Antibody Fv variants against the cellobiose-specific PTS IIA component

The target is the cellobiose-specific IIA component of the PTS system from Lactobacillaceae.

Target sequence (residues cited without a chain prefix): MDEKQLQKAMNLIAYAGNSRSQSVIAMNLAEEGEIEKARQQLEAAKKELHQAHNIQTAWMSAEMNGENVEKSLLLIHSQDHFMAADIMLTVAEKYINLNQQLKKLEEHD

Starting Fv, heavy (HC) and light (LC) chains each numbered sequentially: VH: EVQLVQSGAEVKKPGSSVKVSCKASGYIFKIYLISWVRQAPGQGLEWMGVILPFYDKTNYAQKFQGRVTITADESTSTAYMELSSLRSEDTAVYYCARLDFLTGLFPPYWGQGTLVTVSS VL: NFMLTQPHSVSESPGKTVTISCTRSSGSKTFIALQWYQQRPGSAPTTVIYEFYKRPSGVPDRFSGSIDSSSNSASLTISGLKTEDEADYYCQSLEVGFGGLVFGGGTKLTVL

Predicted structure:
């Protein structure tokens, strides 16, 4: 594997993994009633995922332009990290919204 | 069970070299990072370098660049750290640690440490 | 190239809660993979938190990890303190790229 491609795959895994973990932390904050902090944490998760997405988009663009992009198991594995982070971001956003509504209901009692 | 077993304590003279081994078992050796960290008496943890055995890819801390060599032997599942031109301030406990960069499912695991004493 | 800053020492009574902070020297970047290690005298470090919040098997749930992106800091919280928790604690993150580890200076926890 080319050294530059190895570096990019490892970076995609790191950014996606960070994004996924930050989404979980955002959900934990929402459970504690810290809705504003939860949303700030989710914004950090989005920024990390955007970094991973930029790597993915660059690879797709290179392949579409006819460049030879090595398709290794490491590259394939990096995609499952990206998808896990993307799904977790959506779940975390909905989880924060649900906890915000629950907090509002508790305050009106 | 993941295990990292390091070679025994060593006493060295200034100007010599030391090579510490780290034998791994209980996992697929070549796909995990092995990092080397040292701790001088009464001091904190200091990173020295890392290897990814599958690609034979290393990265060294700037402080040790030119003095440290990290290698791996896949056939014996063993990583090595060699530190040359030893000085008294290189007296420390040297650790290897396995890092799961790829999955995020497993914590770092540490070897038991190897005391290297540099004295005249 | 960044540093991780921890308080030199903290102390608290058995049964109480302690929080150990880990602050990145620059506000321009987020943490990449954050671990917390416990080191008792004469022993190798052991992992108590990895990947910001996860506990290895055998680590009690009274150990927890969190981060605060607005202050560029992470925290290890130990509730229900026990005398066996008395140890040195290190945070550790990664640099972007191929895997350089960055350690905090360590925090000595005393349980009185």

All structures and binding effects described here are computed predictions, not measurements.

1. The LC I32L/E51H/F52N/K54Q substitutions greatly reduce predicted affinity. In the parent, here the starting design, LC Phe52 in CDR-L2 lies against Asn18, Ser21 and Ile25, a surface that a small, polar asparagine probably covers poorly. Removing the like charge of LC Lys54 near Arg20 does not rescue the combination. The variant has no reliable pose, so the cause is uncertain.

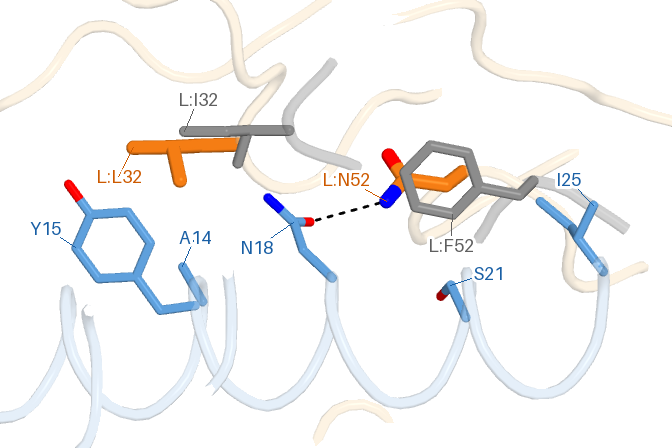
LC F52N and I32L near Ala14, Asn18, Ser21 and Ile25, with old side chains gray, new ones orange and target residues blue. Dashes in these pictures mark polar contacts in a single prediction; the text counts only contacts that most of the models share.

2. Following HC L102I and LC Y53D, the binder is expected to bind less tightly. In the parent, the HC Leu102 backbone in CDR-H3 hydrogen-bonds to His77 and His81, while LC Tyr53 covers Ser21, Val24 and Ile25. Aspartate plausibly suits that largely nonpolar patch badly, though the variant cannot be placed with confidence.

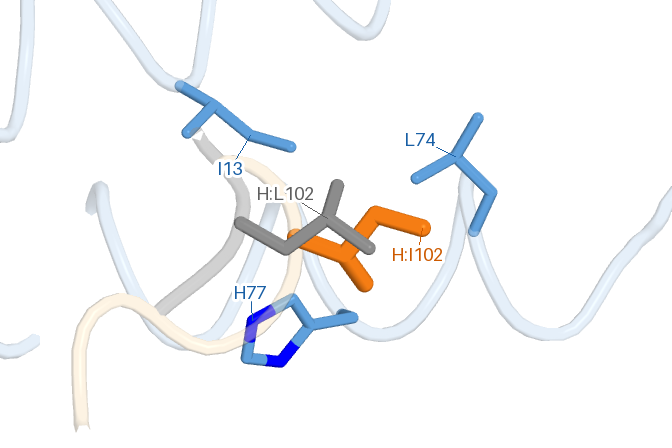
HC L102I beside Ile13, Leu74 and His77.

3. Applied together, HC Y55L and LC I32L are predicted to be detrimental to binding. HC Tyr55 in CDR-H2 rests on Met1 and Leu6 in the parent, whereas LC Ile32 in CDR-L1 only grazes Ala14 and Asn18. Losing the aromatic ring may be the greater cost, but no dependable pose is available to check this.

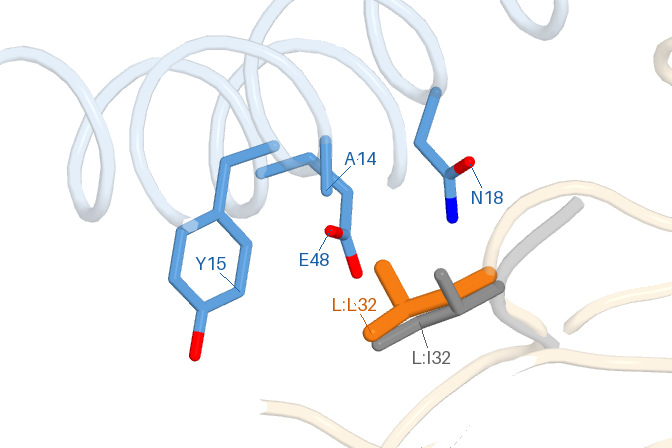
LC I32L among Ala14, Tyr15, Asn18 and Glu48.

4. Compared with the parent, the binder carrying HC K57T and LC A33L shows a gain in predicted affinity. LC Leu33 keeps alanine's backbone hydrogen bond to Asn18 and adds packing against Ala14 and Gly17, small helix residues that leave room for a larger side chain. HC position 57 trades a salt bridge with Glu3 for contact with Leu6, which HC Leu52 now also reaches. The added nonpolar contact seems to outweigh the lost charge pair. This variant becomes the parent.

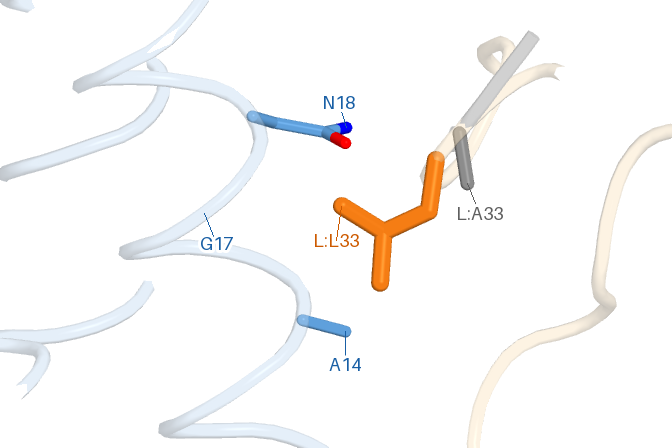
LC A33L beside Ala14, Gly17 and Asn18.

5. The variant with HC L102E and LC T30G/L94Y/V96P is a stronger predicted binder than the parent. In CDR-L3, LC Leu94 has no lasting contact, but LC Tyr94 reaches Met10, Asn11 and Ala14 and hydrogen-bonds to Asn11. LC Pro96 retains valine's contact with Tyr15 and adds backbone hydrogen bonds to Gln7 and Asn11. The pose shifts, and HC Thr57 bonds to the Met1 backbone. HC Glu102 loses leucine's Leu74 packing and histidine bonds, and LC Gly30 gives up marginal contacts, so CDR-L3 is the likelier source of the gain. All four mutations are carried forward.

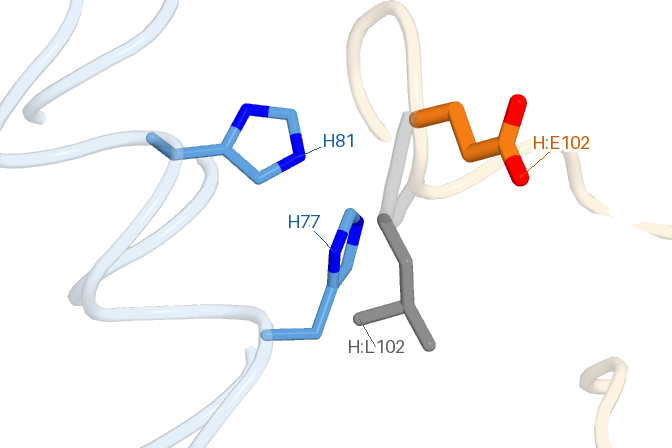
HC L102E near His77 and His81, with the old binder laid onto the new pose.

6. With HC L33G/L52I/E102L and LC F98M, modelled affinity falls. Glycine removes the CDR-H1 contact of HC Leu33 with Met10, and HC position 52 moves from Leu6 and Leu74 to Met10. In the shifted pose, HC Thr57 loses its bond to Met1. HC Leu102 regains Leu74 and LC Met98 gains packing along Leu6, Gln7 and Met10, apparently without making up the difference.

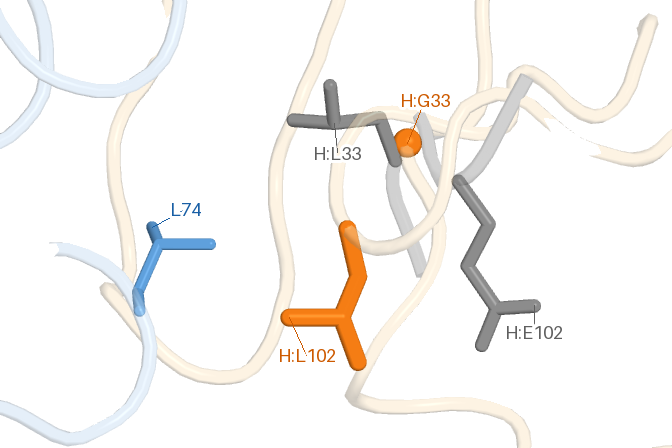
HC E102L and L33G with Leu74, the old binder superimposed on the new pose.

7. The HC T57S and LC Y53F substitutions are roughly neutral for predicted affinity. Serine preserves the hydrogen bond to the Met1 backbone, though it loses Asp2, and phenylalanine covers Val24 and Ile25 as tyrosine does. This suggests that the threonine methyl and tyrosine hydroxyl are dispensable. The parent is retained.

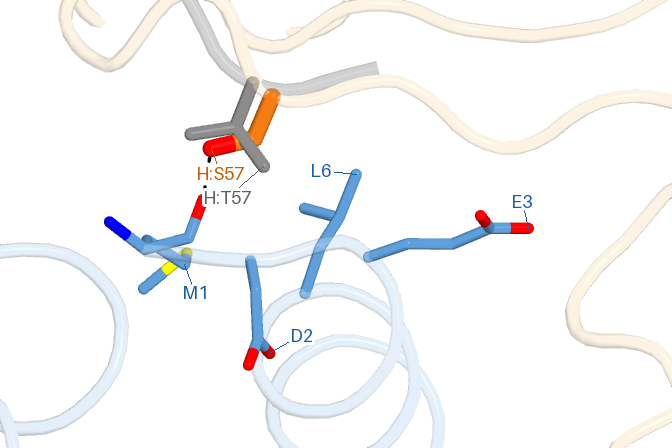
HC T57S beside Met1, Asp2, Glu3 and Leu6.

8. Following HC T57M/T58R and LC I32L/Y53F, the binder is expected to hold the target less tightly. HC Met57 still touches Met1 and Leu6 but has no hydroxyl for the backbone bond, a plausible cause of the loss. HC Arg58 stays peripheral, while HC Asn59 loses Glu3 and HC Leu105 loses Ala14. Extra packing by LC Leu32 on Tyr15 and Asn18, and LC Phe53 on Ser21, does not compensate.

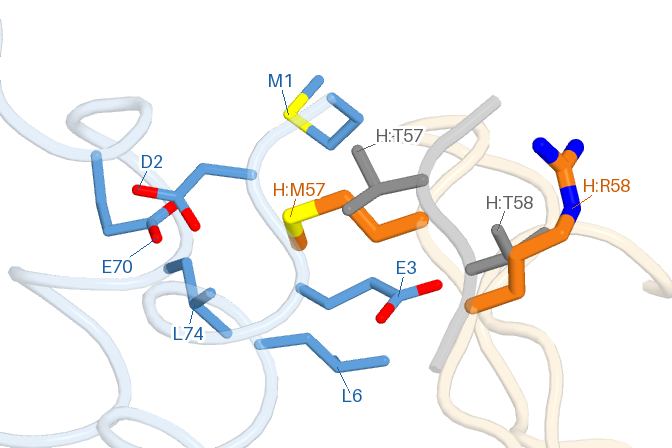
HC T57M/T58R near Met1, Asp2, Glu3 and Leu6.

9. Applied to the parent, LC F31I/L33R is predicted to be about neutral for binding. LC Arg33 keeps Ala14 but gives up leucine's packing on Gly17 and Asn18. Both new residues bond to Asn18 through their backbones, which may explain the tolerance for different side chains. Elsewhere, HC Glu102 gains a hydrogen bond to His77 and LC Glu51 loses its salt bridge with Arg20. Neither mutation is kept.

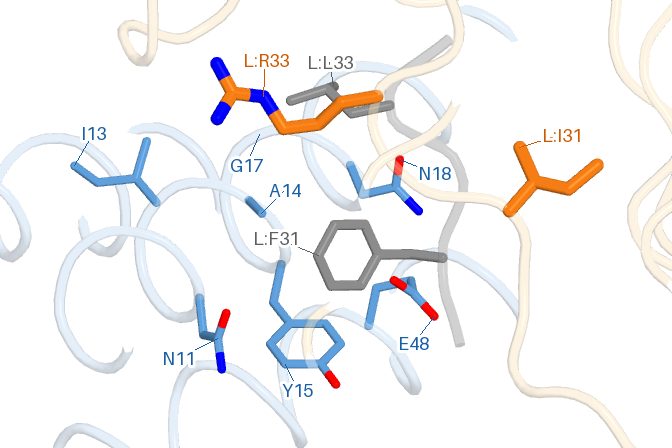
LC F31I/L33R around Ala14, Tyr15, Gly17 and Asn18.

10. Relative to the parent, the binder carrying HC L52K/Y55I and LC E51Y/F52L shows a large loss of computed affinity. The mutations put a charge where HC Leu52 meets Leu6 and Leu74, and remove the LC Glu51 salt bridge to Arg20. They also take away the rings of HC Tyr55, on Met1 and Ser72, and LC Phe52, on Asn18, Ser21 and Ile25. Any of these could matter, and no credible pose emerges.

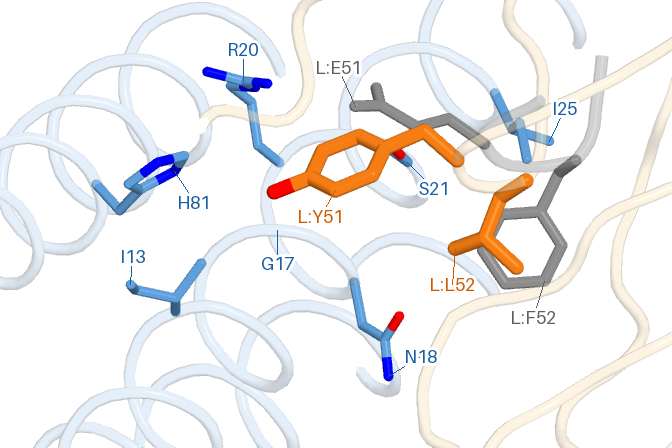
LC E51Y/F52L near Asn18, Arg20, Ser21 and Ile25.

11. The variant with HC T57K/E102L and LC I32L/Y94L is modelled as a much weaker binder than the parent. HC Lys57 loses the Met1 bond and only brushes Glu3 and Leu6, while LC Leu94 loses all of tyrosine's contacts. The pose shifts, HC Leu102 recovers its histidine bonds and LC Leu32 meets Ala14 and Tyr15. The result is consistent with HC Thr57 and LC Tyr94 mattering more than those gains.

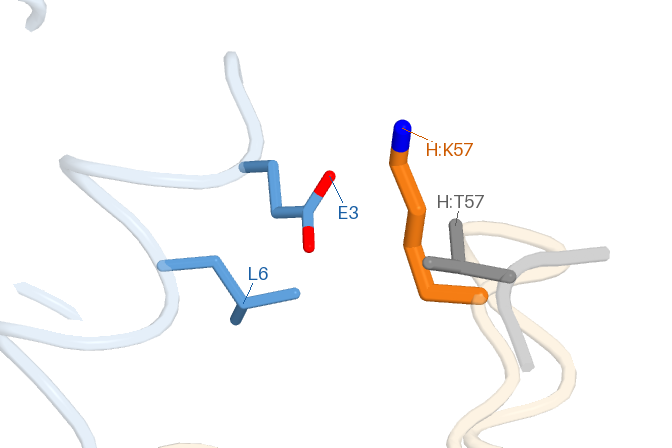
HC T57K near Glu3 and Leu6, with the old binder overlaid on the new pose.

12. With HC F101Q and LC L101M, predicted affinity rises. HC Phe101 lies against Ile13, Leu74 and His77, with a backbone hydrogen bond to His81. Glutamine gives up Ile13 and Leu74, stays against His77 and makes backbone bonds to both histidines. A flexible polar side chain may let CDR-H3 settle better here. LC position 101 has no stable target contact before or after, although an indirect effect is possible. This variant becomes the parent.

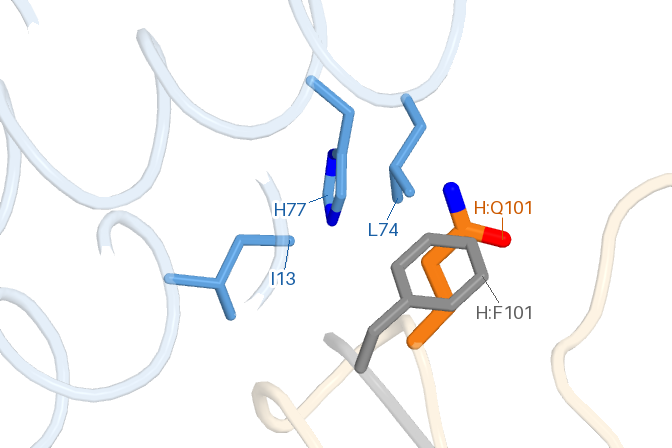
HC F101Q beside Ile13, Leu74 and His77.

13. The HC Y55V/Q101T/L105W and LC G99T substitutions sharply reduce predicted affinity. Valine probably cannot span Met1 and Ser72 as HC Tyr55 does, and branched threonine may disturb the histidine bonds of HC Gln101. Added bulk could also crowd HC position 105 against Ile13 and Ala14, or LC position 99 near Gln7, Met10 and Asn11. Without a trustworthy pose, these explanations remain conjecture.

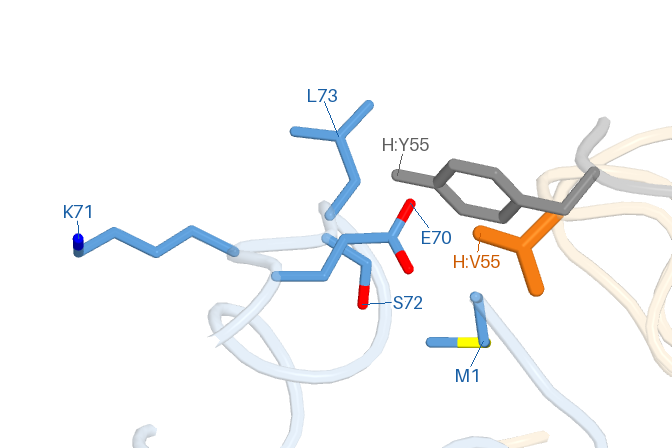
HC Y55V near Met1 and Ser72, with the variant laid onto the parent's pose.

14. Following HC T57Y and LC G99W, the binder is expected to bind far less tightly. HC Tyr57 exchanges the Met1 backbone bond for a bond to Gln7 and lies against Glu3 and Leu6. LC Trp99 packs against Met10, which glycine only skims. The pose shifts, separating HC Leu52 from Leu74, HC Tyr55 from Ser72 and HC Asn59 from Glu3. The large rings probably displace CDR-H2, at a cost that new histidine bonds from HC Glu102 do not repay.

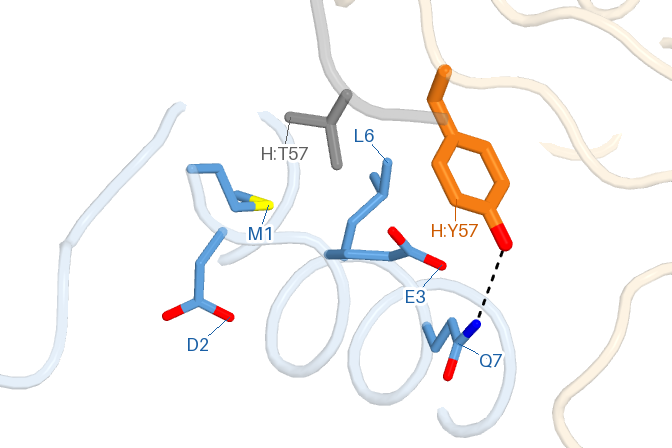
HC T57Y among Met1, Glu3, Leu6 and Gln7.

The best design is variant 12, carrying HC K57T/F101Q/L102E and LC T30G/A33L/L94Y/V96P/L101M. It is predicted to bind far better than the start, with a confidently modelled interface.

Final sequence: VH: EVQLVQSGAEVKKPGSSVKVSCKASGYIFKIYLISWVRQAPGQGLEWMGVILPFYDTTNYAQKFQGRVTITADESTSTAYMELSSLRSEDTAVYYCARLDQETGLFPPYWGQGTLVTVSS VL: NFMLTQPHSVSESPGKTVTISCTRSSGSKGFILLQWYQQRPGSAPTTVIYEFYKRPSGVPDRFSGSIDSSSNSASLTISGLKTEDEADYYCQSYEPGFGGMVFGGGTKLTVL

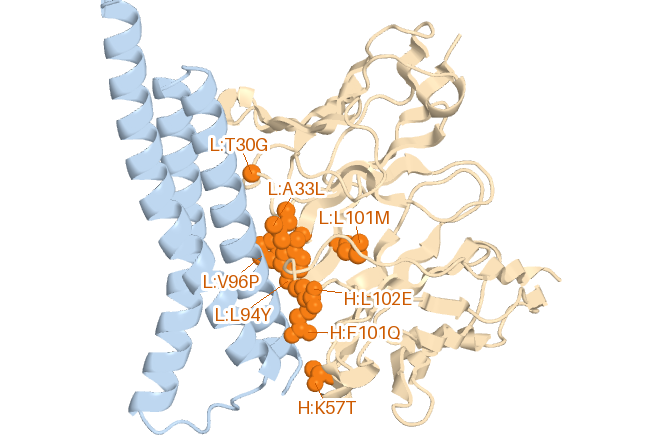
The final complex, with the target pale blue, the binder pale orange and side chains that differ from the start as orange spheres.

The predictions favor a binder that covers the helical face from Gln7 to Ile25 with nonpolar packing and well-placed hydrogen bonds. That means leucine at LC 33 over Ala14 and Gly17, though arginine is tolerated, and LC Tyr94 and LC Pro96 around Asn11. It also means aromatic rings at LC 52 and LC 53 beside Ile25, with either tyrosine or phenylalanine at the latter.

At the target's N-terminus, they favor a small hydroxyl side chain at HC 57, supported by HC Tyr55 and HC Leu52. At His77 and His81, they favor HC Gln101 bonding through its backbone.

The changes to avoid are bulk at HC 57 or LC 99, loss of the rings at HC 55 or LC 52, and charge at HC 52 or LC 53. LC I32L also appears only in variants predicted to be weaker. Every variant combines mutations, so each single-position preference is an inference.